# Fitting an antibody to a charged surface on a VRR-NUC domain

A surface that mixes acidic, basic and nonpolar side chains poses a chemical problem: a binder must cover the nonpolar parts while compensating each charge that it takes out of water. Here an antibody Fv faces such a site on a VRR-NUC domain-containing protein. All structures and outcomes below come from computation, and none has been measured.

Target sequence: MREAVVENKLRNATKQRGGIALKFTSPGLAGVPDRLIILPGEKYAFVEVKRPGGKTRPIQKIRHQQLRNLGCKVYILDHPDNITDILNEIQAV

Starting antibody: VH: EVQLVQSGAEVKKPGESLKISCKGSGYGSTLSKVGWVRQMPGKGLEWMGLIDTSKSKTEYSPSFQGQVTISADKSITTAYLQWSSLKASDTAMYYCARRSLSIERVFASWGQGTLVTVSS VL: DIVMTQTPLSSPVTLGQPASISCRSSQSLKDSSGADDLSWLQQRPGQPPRLLIYEAAWRASGVPDRFSGSGAGTDFTLKISRVEAEDVGVYYCMQSDNGRYTFGGGTKVEIK

Folding the sequences together gives this model.
């Protein structure tokens, strides 16, 4: 299964909940998560999308921990079956 | 913030079968990966095995291969640990744990435990 | 399989004093991403295990900063800078190997 398939499913599921799955980039700061998910009610999180079996790179781990230390949530999505659980957790905050 | 709720304590005799459950509730509607841990009275933690519900694949610790069955029912977000024939040495506390969605290979959510007592 | 050896077996400590727990693995725990796949768990009396530290050094959410993890490769340490009454319990190190987990034997922390 390709990463693009997982990303499309994430984007569609986010849209069905009235949210948006923004592509997230930070020029000059490597390793930021692929997506910023925003759901109604100021519910948001970062999501790193991986193909099944993909590993988080060292620079990504550093960046994810920086975001978590600031109070943000960062999820790793490596299979479409986890999309519902991730979106439920974001919305429950 | 997945809550794992395990089935209640069991008192059994040797040779009886048993199936205990671990149900995900609250904000987690799928199990993803669930592991089982045994703790014998006064002893440490022992890894029993893991089920990956997305692949319908179970991995057992060598010490527990063939001794127990780990399974899941995704439709009710429940994992199971099962014995076909209990022994007195199966007396222990049994915990389930669910894989974090945030941190790779880490189990951050644990059930409250199920005490299984096997005695004649 | 990877063998995890914890020392000491028991660590009686005066309230407010530090505690240090060691964990040694039979093989390096460094994975292909460069992280050490070592967790520390706390089990208070009568309670399930609770995650304290992941990837050798990172505190899980809600864990007080008096808990710190260090080490790499095969040698790891959990420190409690000032032991409080609520820290009584058994501490376990735990390694992951692609769905196969092993625990250290545990270290009982108690107030003397």

Residues are numbered sequentially along each chain, without an antibody numbering scheme. Each mutant is made from and compared with the template, the best design so far.

## 1. Light-chain S33N

What does light-chain S33N do in CDR-L1?

The modelled interface deteriorates, and the starting design remains the template. The serine lies against target K61. The longer asparagine may fit poorly there, but the mutant cannot be placed reliably on the target, so its contacts are unknown.

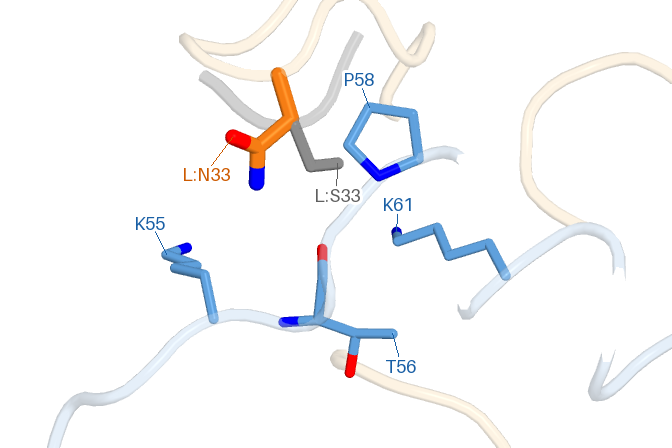
Light-chain S33N laid onto the template's pose, with the old side chain gray, the new one orange and target K55, T56, P58 and K61 blue. Only one of the repeated predictions is pictured each time, with dashes for its possible hydrogen bonds; the discussion ignores those that don't recur across predictions.

## 2. Heavy-chain E104D/light-chain A60F

What happens with heavy-chain E104D in CDR-H3 and light-chain A60F in CDR-L2?

Together they make the modelled interface deteriorate, and neither is kept. The glutamate hydrogen-bonds to target T56, forms a salt bridge with K61 and rests on I76, while the alanine has no lasting contact. A shorter aspartate might fall short of those partners, but with paired mutations and no dependable pose, the cause stays open.

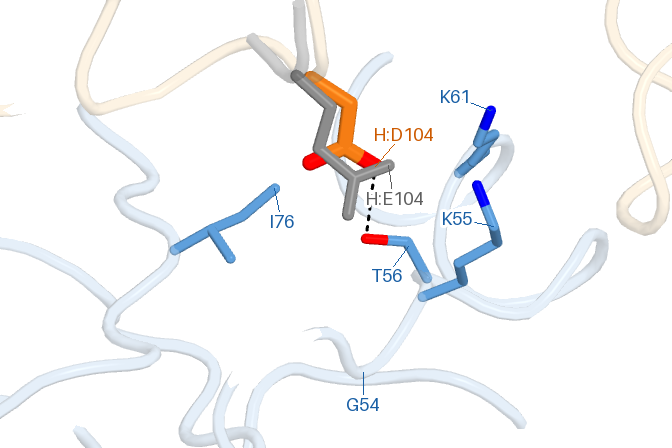
Heavy-chain E104D with target G54, K55, T56, K61 and I76.

## 3. Light-chain D37Y

How does light-chain D37Y, in CDR-L1, fare?

The modelled interface improves greatly, and this mutant becomes the template. The aspartate has no steady partner, whereas the tyrosine hydrogen-bonds to target K61. Its longer reach probably brings an oxygen to the lysine's amino group. The gain comes even though heavy-chain E104 loses its hydrogen bond to the backbone of target T56.

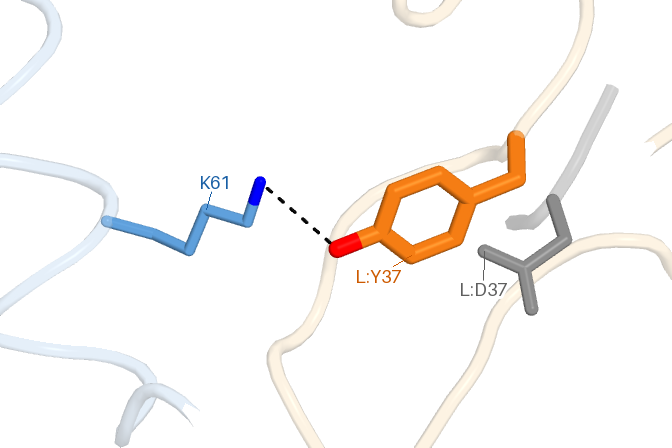
Light-chain D37Y with target K61.

## 4. Heavy-chain S29T

What comes of adding a methyl group in CDR-H1 with heavy-chain S29T?

The modelled interface is essentially unchanged, so the template stays. Serine and threonine both only graze target D85, which seems to leave the extra methyl little to do.

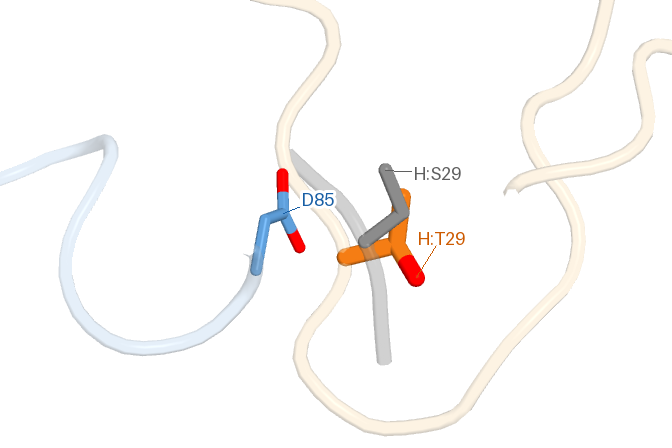
Heavy-chain S29T with target D85.

## 5. Heavy-chain S102R

What follows from heavy-chain S102R in CDR-H3?

The modelled interface deteriorates, and serine is retained. Both residues hydrogen-bond to target R68 through the backbone and lie against Y75. Arginine also reaches target V74, but brings its positive charge near K73, and light-chain Y54 stops packing against target Q65. Bulk or repulsion may outweigh the added contact.

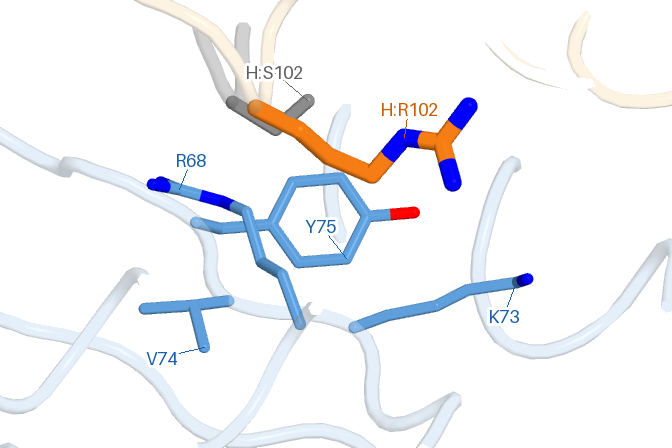
Heavy-chain S102R with target R68, K73, V74 and Y75.

## 6. Heavy-chain L101W

How does CDR-H3 respond to the larger side chain of heavy-chain L101W?

The modelled interface deteriorates sharply, so leucine stays. It nestles among target Y75, N82, D85 and I86 and shares a backbone hydrogen bond with I76. Tryptophan preserves these contacts and adds a hydrogen bond to target E89, but light-chain Y54 loses its packing against target Q65. The large ring may be accommodated at the expense of the fit elsewhere.

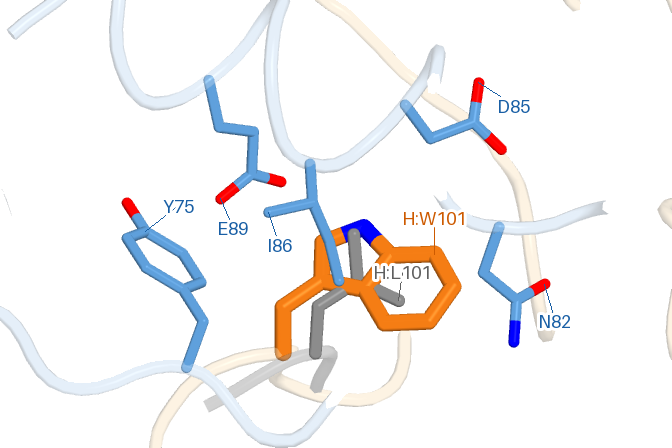
Heavy-chain L101W with target Y75, N82, D85, I86 and E89.

## 7. Light-chain E55W

What if light-chain E55W trades an acid for an aromatic ring in CDR-L2?

The modelled interface deteriorates severely, and the mutant is set aside. The glutamate's salt bridge with target K61 disappears, and tryptophan finds no stable contact. Heavy-chain E104 regains its bond to the backbone of target T56, while light-chain Y54 no longer packs against target Q65. Depriving the lysine of a countercharge is a likely cost.

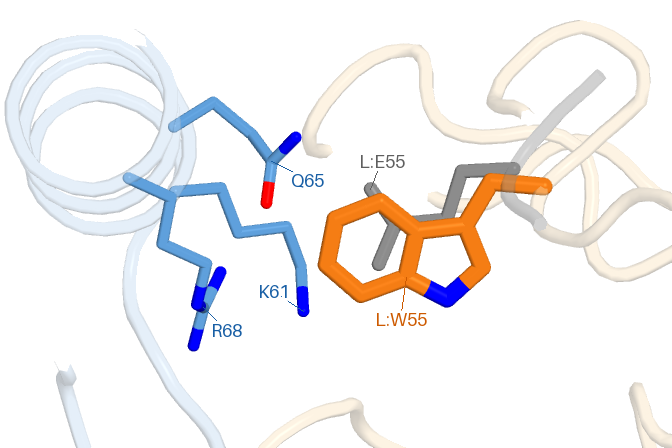
Light-chain E55W with target K61, Q65 and R68.

## 8. Light-chain S33D

What is the effect of light-chain S33D in CDR-L1?

The modelled interface improves, giving a new template. Like serine, aspartate rests against target K61. The new salt bridges arise elsewhere, between heavy-chain E104 and target K50 and between light-chain D31 and target K55. Since the similarly sized but neutral asparagine does poorly in the starting design, negative charge plausibly suits this lysine-rich patch.

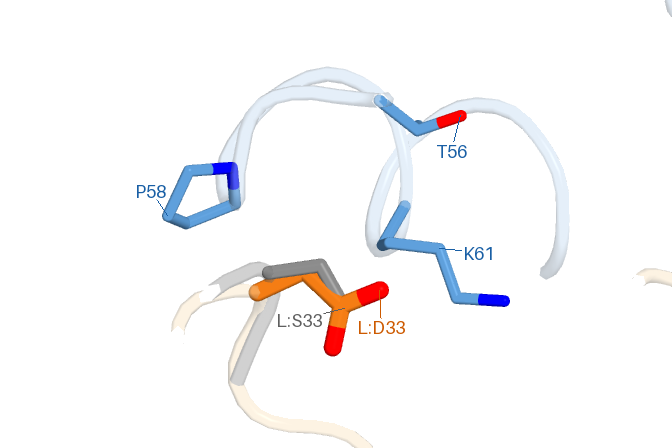
Light-chain S33D with target T56, P58 and K61.

## 9. Heavy-chain S29T/light-chain D97V

How does heavy-chain S29T behave alongside light-chain D97V in CDR-L3?

With this pair the modelled interface improves, and both mutations enter the template. Heavy-chain position 29 still just brushes target D85, and neither residue at light-chain position 97 holds a target contact, so the contacts offer no explanation. The neutral result for S29T in mutant 4 points toward D97V, although the template differs and D97V is not tested alone.

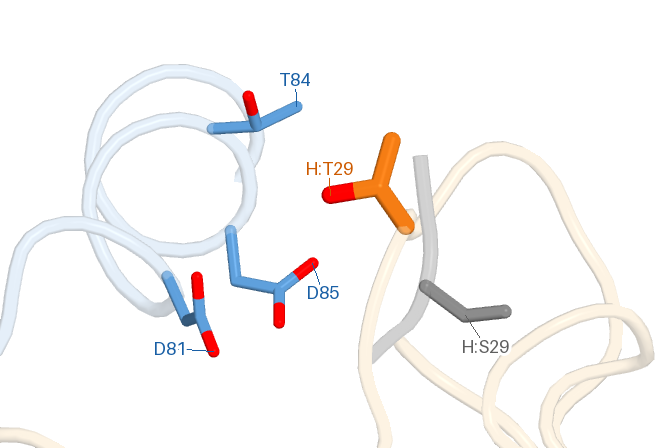
Heavy-chain S29T with target D81, T84 and D85.

## 10. Heavy-chain S54K

What does a positive charge from heavy-chain S54K do in CDR-H2?

The modelled interface deteriorates, and the template keeps serine. That serine sits against target H79, whereas lysine gives up this contact and only skims D81 and N82. It apparently sacrifices a close fit without earning a salt bridge from the nearby acid.

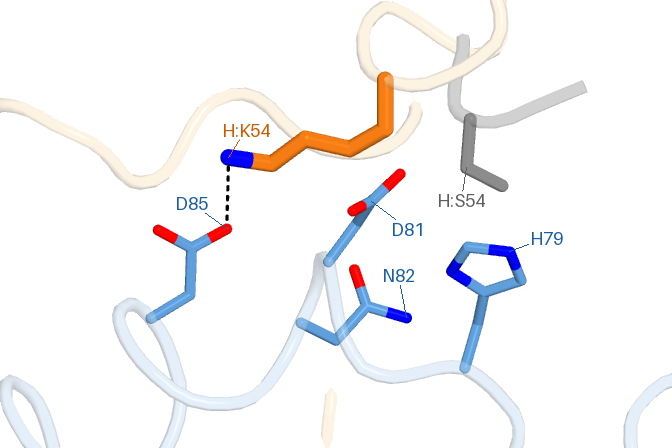
Heavy-chain S54K with target H79, D81, N82 and D85.

## 11. Heavy-chain S102I

What happens when heavy-chain S102I puts a branched, nonpolar residue in CDR-H3?

The modelled interface deteriorates steeply, and the mutation is dropped. Isoleucine keeps serine's backbone hydrogen bond to target R68 and its contact with Y75, and adds packing against R68. Meanwhile, the packing of light-chain Y54 against target Q65 is lost. As with arginine, extra bulk may disturb how the antibody sits.

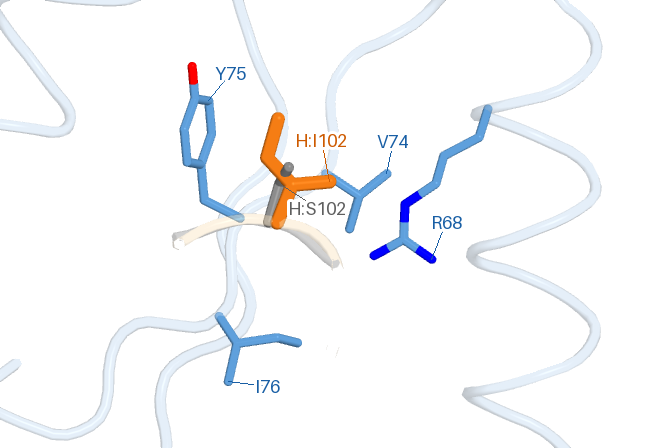
Heavy-chain S102I with target R68, V74, Y75 and I76.

## 12. Light-chain A35E

How does another acid in CDR-L1, from light-chain A35E, fare?

The modelled interface deteriorates greatly, so alanine remains. It lies directly against target K61, and the glutamate mutant yields no trustworthy pose for comparison. There may be room only for a small side chain here, however attractive the charge pairing looks.

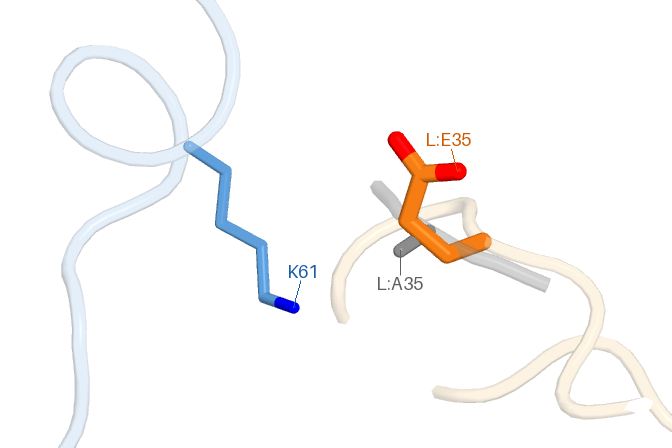
Light-chain A35E with target K61.

## 13. Heavy-chain T30S

What comes of removing a methyl group in CDR-H1 with heavy-chain T30S?

The modelled interface holds about level, and threonine stays. Threonine leans on target D81 and hydrogen-bonds to D85. Serine keeps that bond and trades the packing for hydrogen bonds to the backbone of D81 and from its own backbone to D85. The exchange appears roughly even, with the shared hydroxyl serving in both.

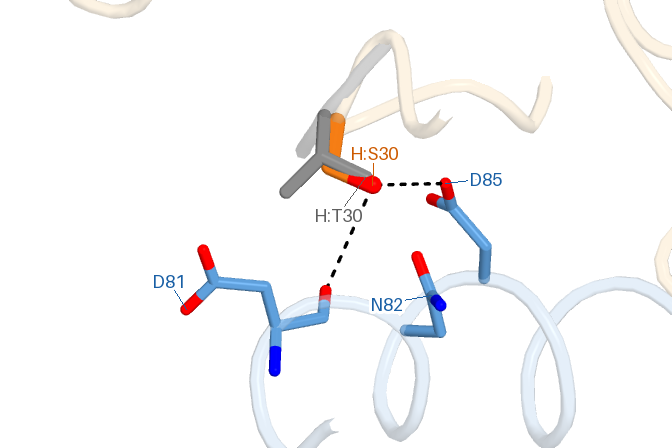
Heavy-chain T30S with target D81, N82 and D85.

## 14. Heavy-chain L101I

What does swapping isomers with heavy-chain L101I do in CDR-H3?

It makes the modelled interface deteriorate sharply, and leucine is retained. Isoleucine keeps the backbone bond to target I76 and the packing against Y75, D85 and I86, but touches E89 in place of N82. Taken with the tryptophan result, this suggests that leucine's particular shape matters, since isoleucine has the same size but branches nearer the backbone.

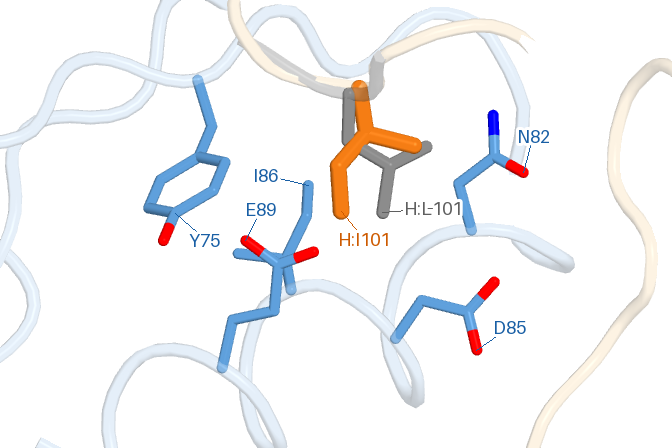
Heavy-chain L101I with target Y75, N82, D85, I86 and E89.

## 15. Heavy-chain R98N/light-chain Y54W

What results from heavy-chain R98N in CDR-H3 together with light-chain Y54W in the framework?

The modelled interface deteriorates severely, and neither is carried forward. In the template, the arginine forms a salt bridge with target D85, and the tyrosine both hydrogen-bonds to and rests on target Q65. Asparagine lacks the charge and tryptophan the hydroxyl, so either could be responsible. The mutant's placement is too uncertain to describe its contacts.

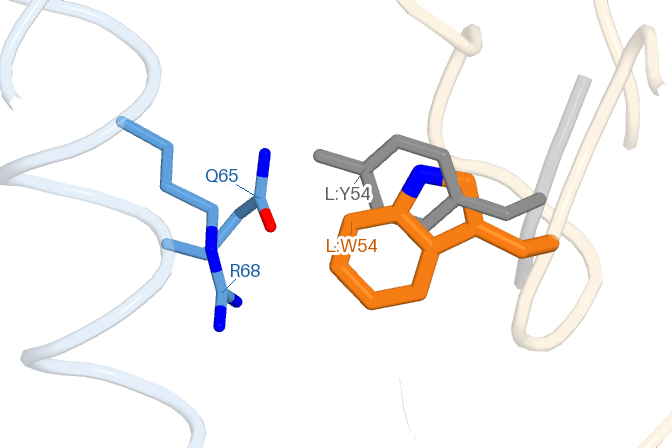
Light-chain Y54W with target Q65 and R68.

## 16. Light-chain D33T

How does CDR-L1 respond to light-chain D33T?

A large deterioration of the modelled interface follows, and aspartate stays. Threonine still meets target K61 and also touches P58. Heavy-chain T30 gains a hydrogen bond to the backbone of target D81, while heavy-chain I103 loses its packing against target R68. The missing charge is a plausible cause, consistent with aspartate also outranking serine, and serine outranking asparagine.

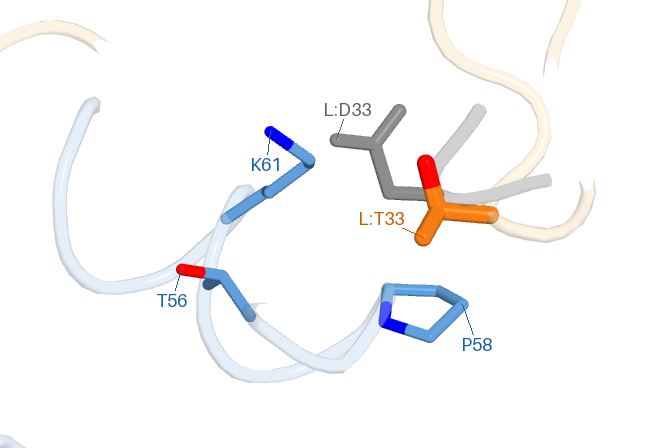
Light-chain D33T with target T56, P58 and K61.

## 17. Heavy-chain S102R

What does heavy-chain S102R do in CDR-H3 of the present template?

Again the modelled interface deteriorates, and serine is kept. Arginine retains the backbone bond to target R68 and the contact with Y75, and adds packing against K73 and V74. No close approach of like charges appears this time, so bulk is the explanation that best covers both arginine mutants and the isoleucine.

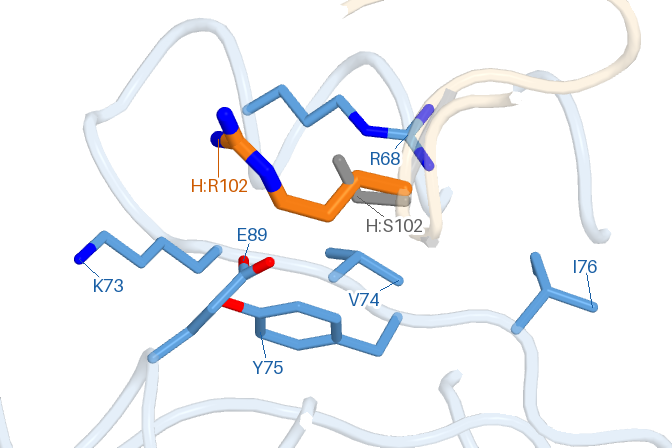
Heavy-chain S102R with target R68, K73, V74, Y75, I76 and E89.

## Which design ranks highest?

Mutant 9 does, carrying heavy-chain S29T and light-chain S33D/D37Y/D97V. Its modelled interface improves greatly on that of the starting design, and its pose is predicted with confidence.

Final sequence: VH: EVQLVQSGAEVKKPGESLKISCKGSGYGTTLSKVGWVRQMPGKGLEWMGLIDTSKSKTEYSPSFQGQVTISADKSITTAYLQWSSLKASDTAMYYCARRSLSIERVFASWGQGTLVTVSS VL: DIVMTQTPLSSPVTLGQPASISCRSSQSLKDSDGADYLSWLQQRPGQPPRLLIYEAAWRASGVPDRFSGSGAGTDFTLKISRVEAEDVGVYYCMQSVNGRYTFGGGTKVEIK

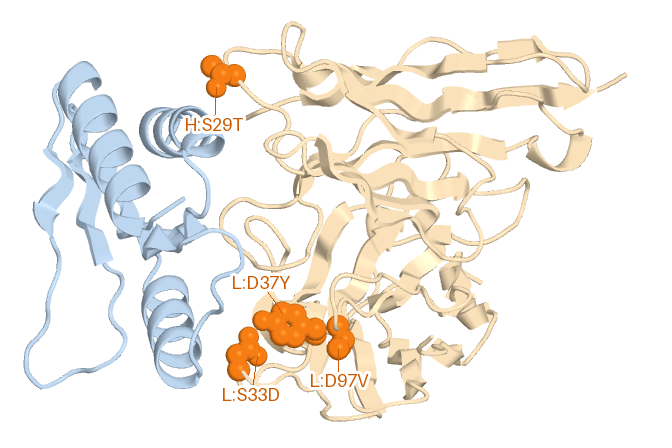
The whole final complex, with the target pale blue, the antibody pale orange and side chains that differ from the start as orange spheres.

## What does this target want from a binder?

The predictions favor a closely fitted CDR-H3 along the target strand that holds Y75 and I76. Leucine is preferred at heavy-chain position 101, where it combines packing with a backbone hydrogen bond, and a small serine at position 102.

Around target K61, they favor acids and a hydrogen-bond partner with enough reach: light-chain D33, Y37 and E55, with a compact alanine at light-chain position 35. Heavy-chain E104 also pairs with this lysine, while heavy-chain R98 pairs with target D85 and light-chain Y54 engages target Q65. These three look worth keeping, though each is changed only in a double mutant. Heavy-chain positions 29 and 30 accept either serine or threonine.

The predictions disfavor reshaping heavy-chain L101, enlarging heavy-chain S102 or S54, and removing the acid at light-chain position 33 or 55. They also caution against adding a charge merely because an opposite one is nearby, as at light-chain position 35, or accepting extra contacts at the price of the existing fit.